# Fitting an antibody Fv to a mixed polar and nonpolar surface

This site on an Aspergillus NAD(P)-binding domain-containing protein mixes leucines and prolines with charged and polar groups across helices, strands and loops. A binder has to cover the nonpolar patches while replacing the water that the polar groups give up. All structures and binding effects described here are computed predictions and may be mistaken.

Target sequence: MLIAVVPASPKTGQAAIRALLNSTQTTKPISVKGVYRDLARVSEEFLSNPHFQAVKGDVSDATSLDLTGVDAVLAITPPRYDGSDILACARTASENTRLAIQKSGSVKRLVLLSSMGAEHESGTVGFFSVHL

Starting Fv: VH: EVKLHQSGAELVNPGASVKISCKAPGYTLTDGYFEWVKQRPGHGLEWIGEINSGKGTTNYNEKFKDKATFTADTSSNTAYMQLSSLTSDDSAVYYCAKGSIRYWGQGTTVTVSS VL: DIELTQSPSSMYASLGERVTITCKASQDIPMNINWFQQKPGKSPKTLIYHTSFLMDGVPSRFSGSGSGQDYSLIISSLEFEDMGIYYCLQRLFFPATFGGGTKLELK

Co-folded model of the target and the binder:
């Protein structure tokens, strides 16, 4: 199973990657694709894990998001909203991620994860599951 | 530079077994993967599989599932690969690797006598 | 299994020359190629990981690029110490697989 974390660099994204790579729910490791705007941001913790891969991609450009072979997407929203420009960017990022999911043909689940206001989120919150 | 230290060269009879060690000073085995690679002249390099010493989980290349067995000793930061039922095709240099195959051991030459 | 095809299998180059070694995958690999060098009788030394990241201590004359199925290792100005065999490696898909190698010799 290959799970994409989009984007990967926020604290919430990094926590999700760590939880997935350390999961004991299955007998085989979960493979994780982290999508980064800047690959210099990839931590050594993740680079040393053979079931982790980092790819360059930008949520502001749907064509840059390669989700080929991905089974599920964990989409991370910005931690805070103040003003319409930030909210508009969050909507654009979500829409671009959805378009990349449609183009992939392989993604069966989308989980939206908010970094706003949640005291003890462990990687899954109320979400909209789309049959694809 | 990360230095992985492997056990010395082995000369063994056909049908025997051999156990190769790989020590990773400066790492804990509880949190990391060790990977194993076979190199033969004319056959290139082949990934044998991996062990996560902390979780105790193993994943083998199908080609090697009946040949190689991985174990680890967390107290010594050491991973082991046992090769069984040796034939001349098992004569090779065997490497351990870490960091998603970025750091390599010095290699262990196994020679199966004829 | 993902097949990695390296080109050329061997080459001669002069000191100071720009050298390009290619690695073609049998299917798309989203920027997950390692490159390593091996000298005779020595263990492999990783130069580049994740297509374009240099390992610590690797000279800046080495660079990597590529996407999809096509990847390259570039030595901008060849030095004597760069002689050896160069391999590409993909670790993204099970099992990990290696290119056949490119032997680089001084002209």

Numbering runs sequentially along each chain, not by an antibody scheme. In the starting model, VH Tyr33 lay against target Asn49, Pro50 and His51, VH Arg102 formed a salt bridge with target Glu44, and VL covered target Leu39, Leu47 and Gln53 through Val55.

## 1. VH Y33L / VL Y49M

VH Y33L / VL Y49M was expected to be a much weaker binder than the start. VH Tyr33 had covered target Asn49 through His51, and framework VL Tyr49 had touched target Leu47. With both rings replaced by aliphatic chains, the Fv could not be placed reliably, perhaps because it needed at least one of those flat surfaces.

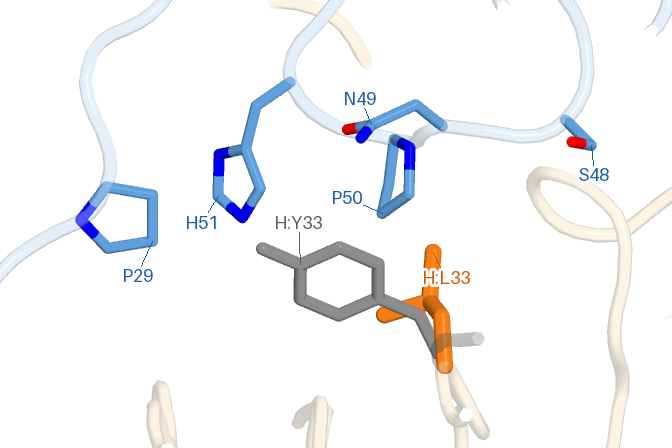
VH Y33L is shown near target Asn49, Pro50 and His51, with the old side chain gray, the new one orange and target residues blue. The close-ups each come from a single predicted structure, whose polar contacts are dashed; the discussion ignores those that don't recur across predictions.

## 2. VH K55Y/S100M

A far weaker binder than the start was expected from VH K55Y/S100M. VH Lys55 had hydrogen-bonded to the backbone of target Leu21, while VH Ser100 had paired its backbone with that of target Ser48. No dependable pose emerged. Methionine retains the same backbone groups, so any harm at VH 100 plausibly came from bulk.

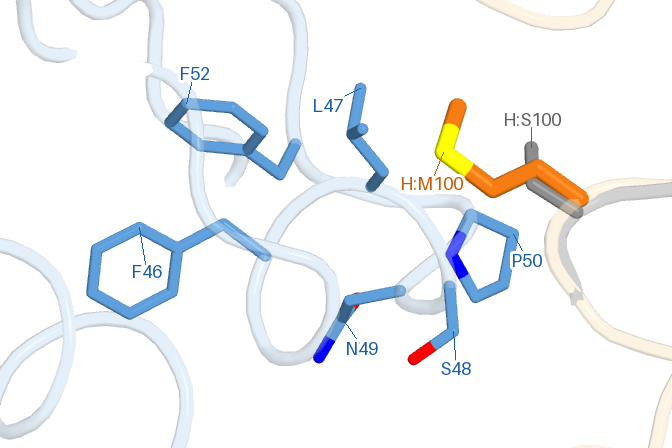
VH S100M appears beside target Leu47, Ser48 and Pro50.

## 3. VH R102W / VL H50I

With VH R102W / VL H50I, binding was expected to be much weaker than at the start. Tryptophan could not reproduce the salt bridge to target Glu44, and isoleucine replaced a ring that had rested on target Leu47, Gln53 and Ala54. Either loss might explain why the model found no convincing arrangement.

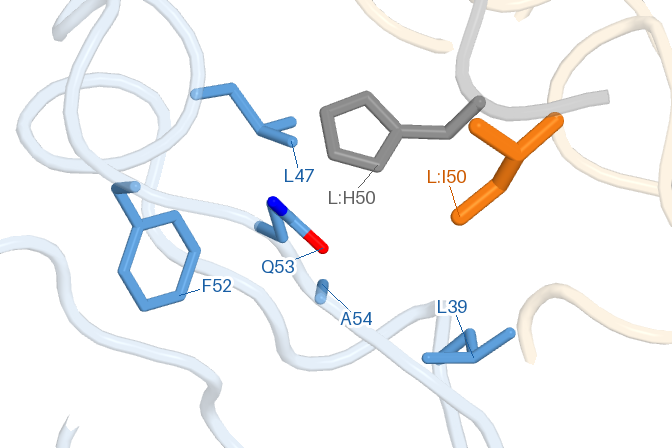
VL H50I is drawn with target Leu47, Gln53 and Ala54.

## 4. VH D31S / VL F94G

VH D31S / VL F94G was expected to be a stronger binder and became the running best. Neither original residue had made steady contact. VH Ser31, in CDR-H1, now hydrogen-bonded to the backbone of target Ser48 and touched target Asn49, suggesting that a small neutral group approached more easily than a carboxylate. VL Gly94 made no steady contact, but its neighbor Phe93 reached target Leu2, so loop flexibility may also have helped. The backbone bond from VH Ser100 was lost.

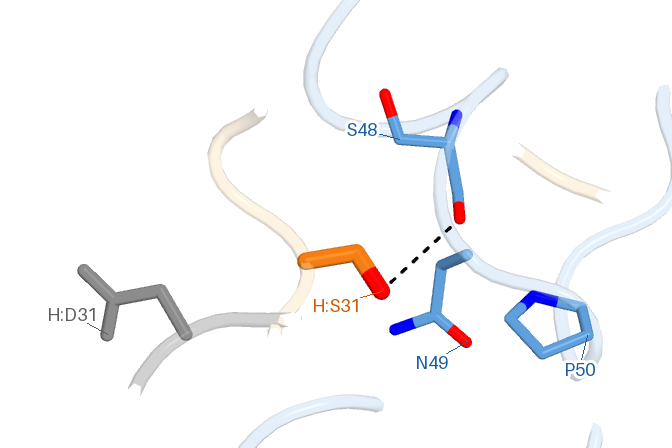
VH D31S is seen alongside target Ser48, Asn49 and Pro50.

## 5. VH T57I / VL P30D

The variant VH T57I / VL P30D was expected to bind more weakly than the running best and was dropped. VH Ile57 gained contact with target Pro29, but VH Ser31 lost its hydrogen bond. VL Asp30 touched target Val55 as proline had, and placing a charge against that nonpolar side chain may have been costly.

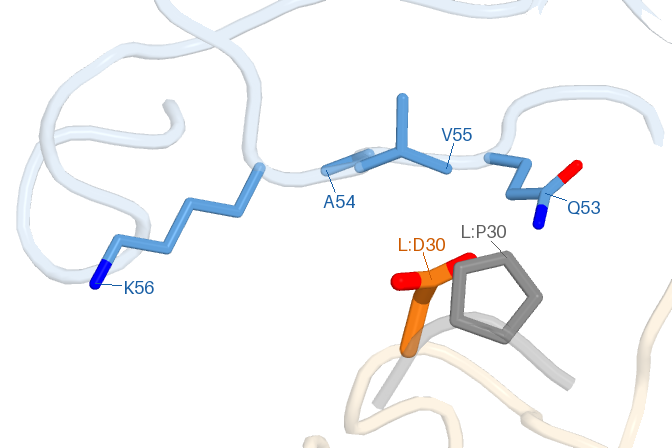
VL P30D is pictured with target Gln53 through Lys56.

## 6. VH S31A/Y33I / VL L92R

Combining VH S31A/Y33I with VL L92R gave an expected binder far weaker than variant 4. The changes removed the hydroxyl near target Ser48 and the ring over target Pro50, and put a charge where leucine had met target Gln53. The pose was too uncertain to show which mattered most.

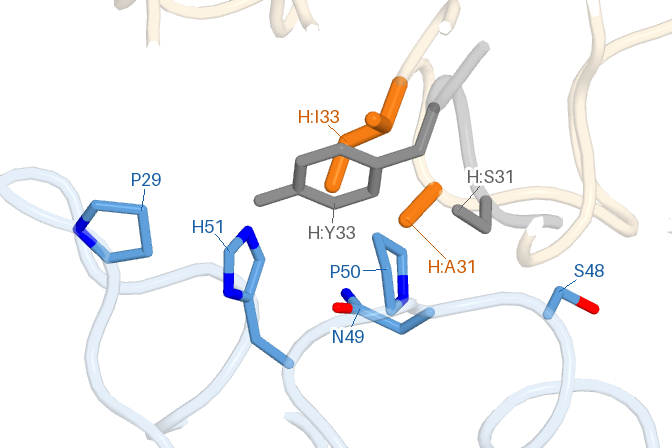
VH S31A/Y33I is displayed near target Ser48 through His51.

## 7. VL M31Y/F53R/M55A

A stronger binder was expected from VL M31Y/F53R/M55A, which became the running best. In CDR-L2, VL Phe53 had rested against target Leu39 and Ala40. Arginine instead formed a salt bridge with target Glu44, hydrogen-bonded to the backbones of target Leu39 and Val42, and lay along target Leu47. Its long stem and charged tip apparently suited this mixture of hydrocarbon and oxygen atoms.

VL Tyr31 also reached target Leu39, where methionine had made no lasting contact, and VH Ser100 regained its backbone bond. VL 55 had no steady contact before or after. The gain could not be assigned to one change.

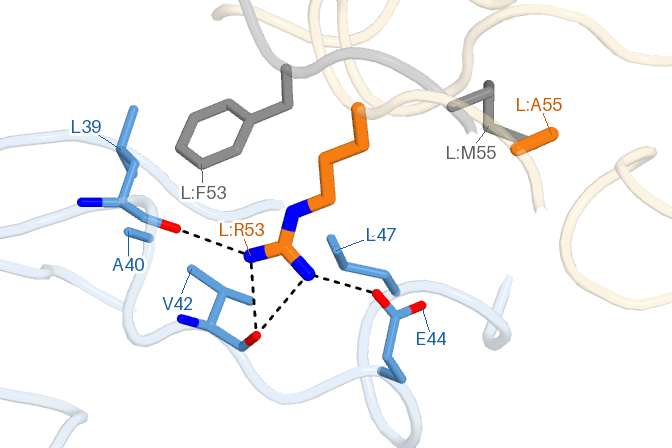
VL F53R/M55A is shown with target Leu39, Val42, Glu44 and Leu47.

## 8. VH T30V/S100D

VH T30V/S100D was expected to bind about as well as the running best and was not kept. VH Asp100 preserved serine's backbone bond to target Ser48 and its contact with target Pro50, suggesting that the hydroxyl was dispensable. VH Val30 only grazed target Ser48, which threonine had touched more fully. VL Phe93 gained contacts, while VL Arg91 left target Pro50.

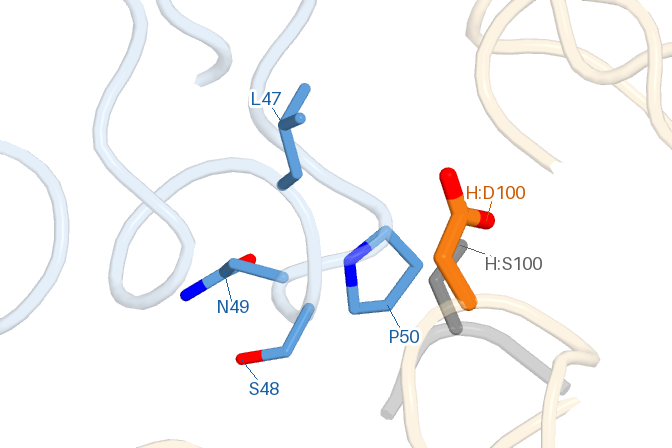
VH S100D appears next to target Leu47 through Pro50.

## 9. VH K55V / VL R91D

For VH K55V / VL R91D, the expectation was a much weaker binder than variant 7, with no reliable pose. Valine's side chain could not supply lysine's hydrogen bonds to the backbones of target Leu21 and Ser23. At VL 91, a short acid replaced the arginine lying against target Pro50, possibly burying an unpaired negative charge.

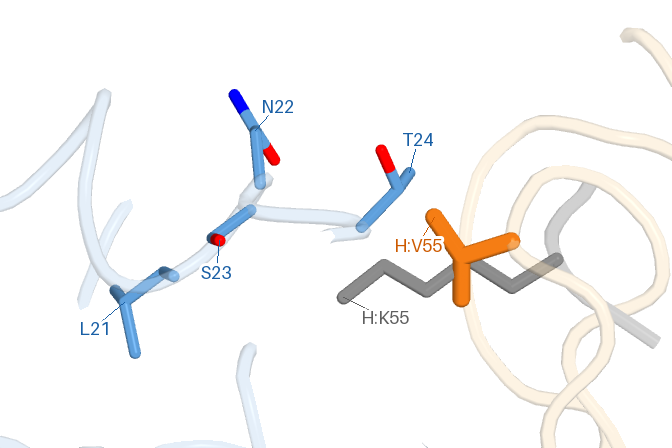
VH K55V is drawn beside target Leu21 through Thr24.

## 10. VH Y33T/S100W / VL L92N

VH Y33T/S100W / VL L92N was expected to be far weaker than the running best. It shrank the residue covering target Asn49 through His51, greatly enlarged the one bonded to target Ser48, and replaced the leucine against target Gln53. Lost packing and crowding were both plausible, but no trustworthy pose was available to distinguish them.

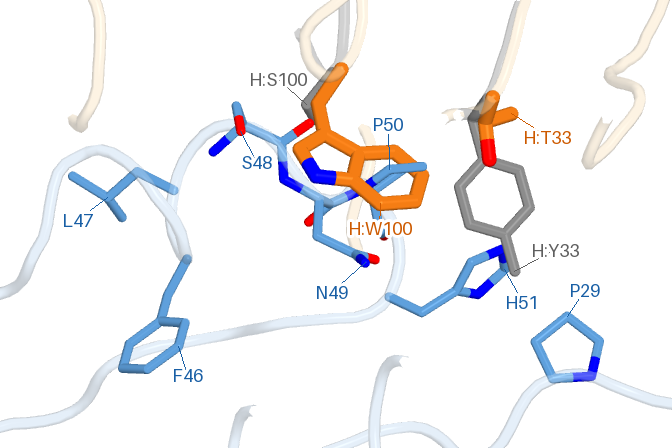
VH Y33T/S100W is pictured near target Phe46 through His51.

## 11. VH S31H / VL R91L

After VH S31H / VL R91L, expected binding fell far below the running best. VH Ser31 had contacted target Asn49, whereas histidine merely brushed target Ser48. VL Leu91 scarcely reached target Pro50, arginine's former partner, and VH Thr30 lost target Ser48. New hydrogen bonds from VH Ser100 to the target backbone apparently did not offset the looser fit.

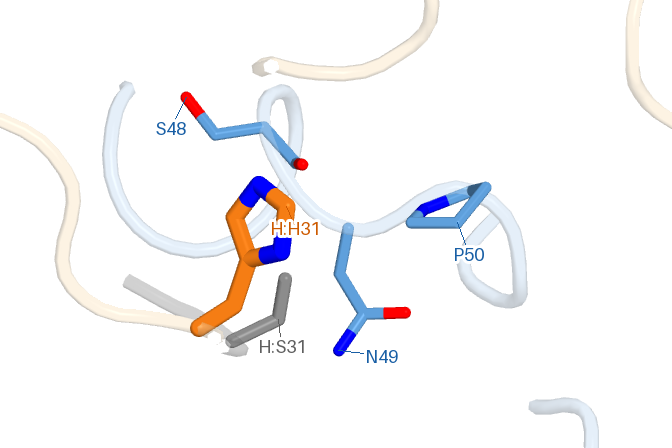
VH S31H is seen with target Ser48, Asn49 and Pro50.

## 12. VH Y33F/K55N

VH Y33F/K55N left expected binding essentially unchanged, so variant 7 remained the running best. VH Phe33 kept target Pro50 and His51 covered and exchanged target Asn49 for Pro29, suggesting that the ring mattered more than its hydroxyl. VH Asn55 lost lysine's hydrogen bonds and only skimmed target Thr24. Those bonds therefore seemed dispensable here, casting more suspicion on the accompanying changes in variants 2 and 9.

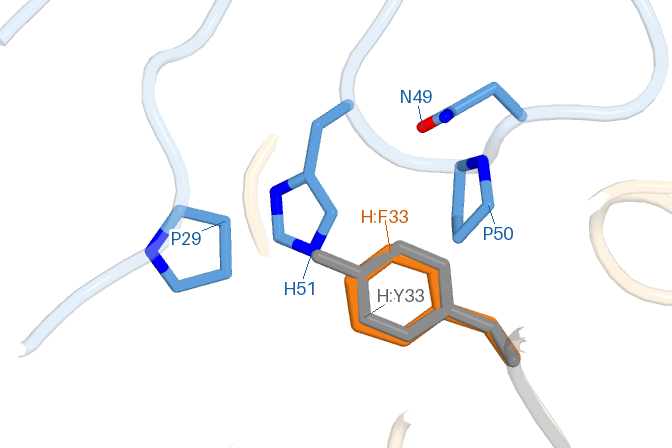
VH Y33F is displayed with target Pro29, Asn49, Pro50 and His51.

## 13. VL R91Q/P95S

VL R91Q/P95S was expected to be a stronger binder and was carried forward. In CDR-L3, VL Gln91 maintained arginine's contact with target Pro50, while neither proline nor serine at VL 95 touched the target steadily. VL Asn32 gained a hydrogen bond to target Gln53, and VH Ser100 shifted its packing from target Pro50 to Ser48. A neutral amide may have been easier to bury, or removing proline may have let the loop settle.

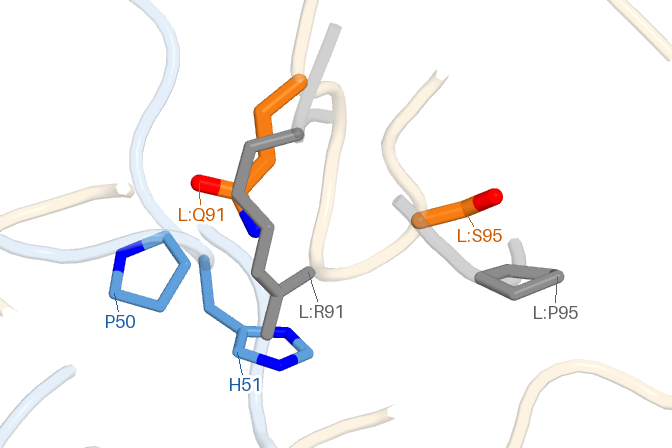
VL R91Q/P95S appears with target Pro50 and His51.

## 14. VH G99R / VL Y31T/N32Y

A much weaker binder than the running best was expected from VH G99R / VL Y31T/N32Y. VH Arg99 pressed against target Ser48, which glycine had hardly reached. VL Thr31 traded contact with target Leu39 for a bond to the backbone of target Ala54, and VL Tyr32 bonded to the backbone of target Phe52 instead of to Gln53. VH Thr30, VH Ser100 and VL His50 all lost packing, so the larger side chains may have displaced their neighbors.

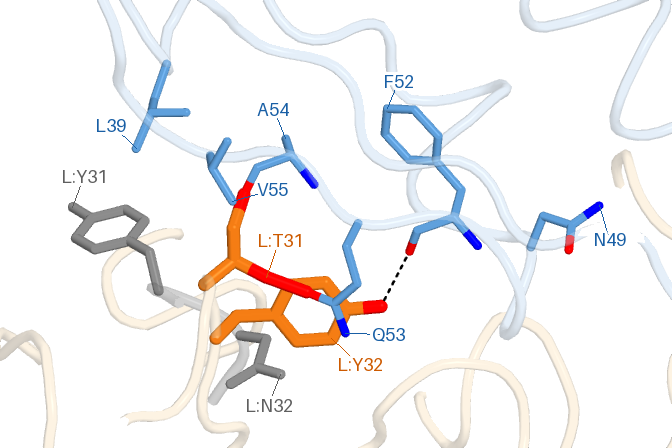
VL Y31T/N32Y is shown near target Leu39, Phe52, Gln53 and Ala54.

## 15. VH R102F / VL Q91M

VH R102F / VL Q91M was expected to bind far more weakly than the running best. VH Phe102 lost the salt bridge to target Glu44 and found no stable partner, while VL Met91 touched target Pro50 as glutamine had. VH Glu35 and Glu50 also lost packing. The missing charge pair was a likely cause, consistent with variant 3, although neither variant isolated it.

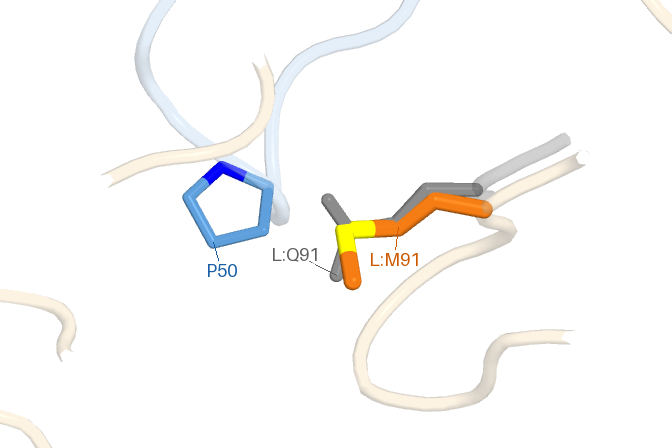
VL Q91M is drawn next to target Pro50.

## What the target wants from a binder

Variant 13 was the best overall and was expected to be a much stronger binder than the start, with a confidently modelled interface. It carried VH D31S and VL M31Y/F53R/M55A/R91Q/F94G/P95S.

Final Fv: VH: EVKLHQSGAELVNPGASVKISCKAPGYTLTSGYFEWVKQRPGHGLEWIGEINSGKGTTNYNEKFKDKATFTADTSSNTAYMQLSSLTSDDSAVYYCAKGSIRYWGQGTTVTVSS VL: DIELTQSPSSMYASLGERVTITCKASQDIPYNINWFQQKPGKSPKTLIYHTSRLADGVPSRFSGSGSGQDYSLIISSLEFEDMGIYYCLQQLFGSATFGGGTKLELK

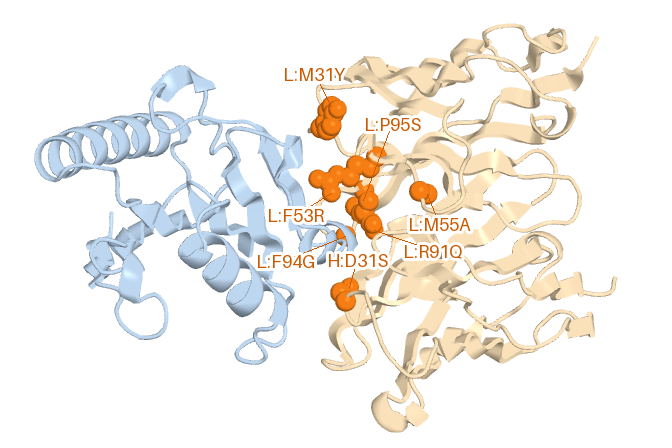
The final complex shows the target in pale blue and the binder in pale orange, with side chains that differ from the start as orange spheres.

Because changes always came in groups, the preferences at each position are inferences. Around target Glu44, the predictions favor arginines at VH 102 and VL 53, with VL Tyr31 covering nearby target Leu39. Along target Ser48 through His51, they favor an aromatic ring at VH 33, small polar residues at VH 31 and 100, and glutamine at VL 91. They also favor VL Asn32 facing target Gln53, and glycine at VL 94, whose backbone bonded to that of target Pro50 in the final model.

The predictions argue against removing the VH 33 ring, replacing VH Arg102 with an aromatic residue, adding bulk at VH 31, 99 or 100, or putting an acid at VL 30 or 91. New hydrogen bonds appeared even in variants expected to be much weaker, so the favored binder adds polar contacts while preserving the packing around them.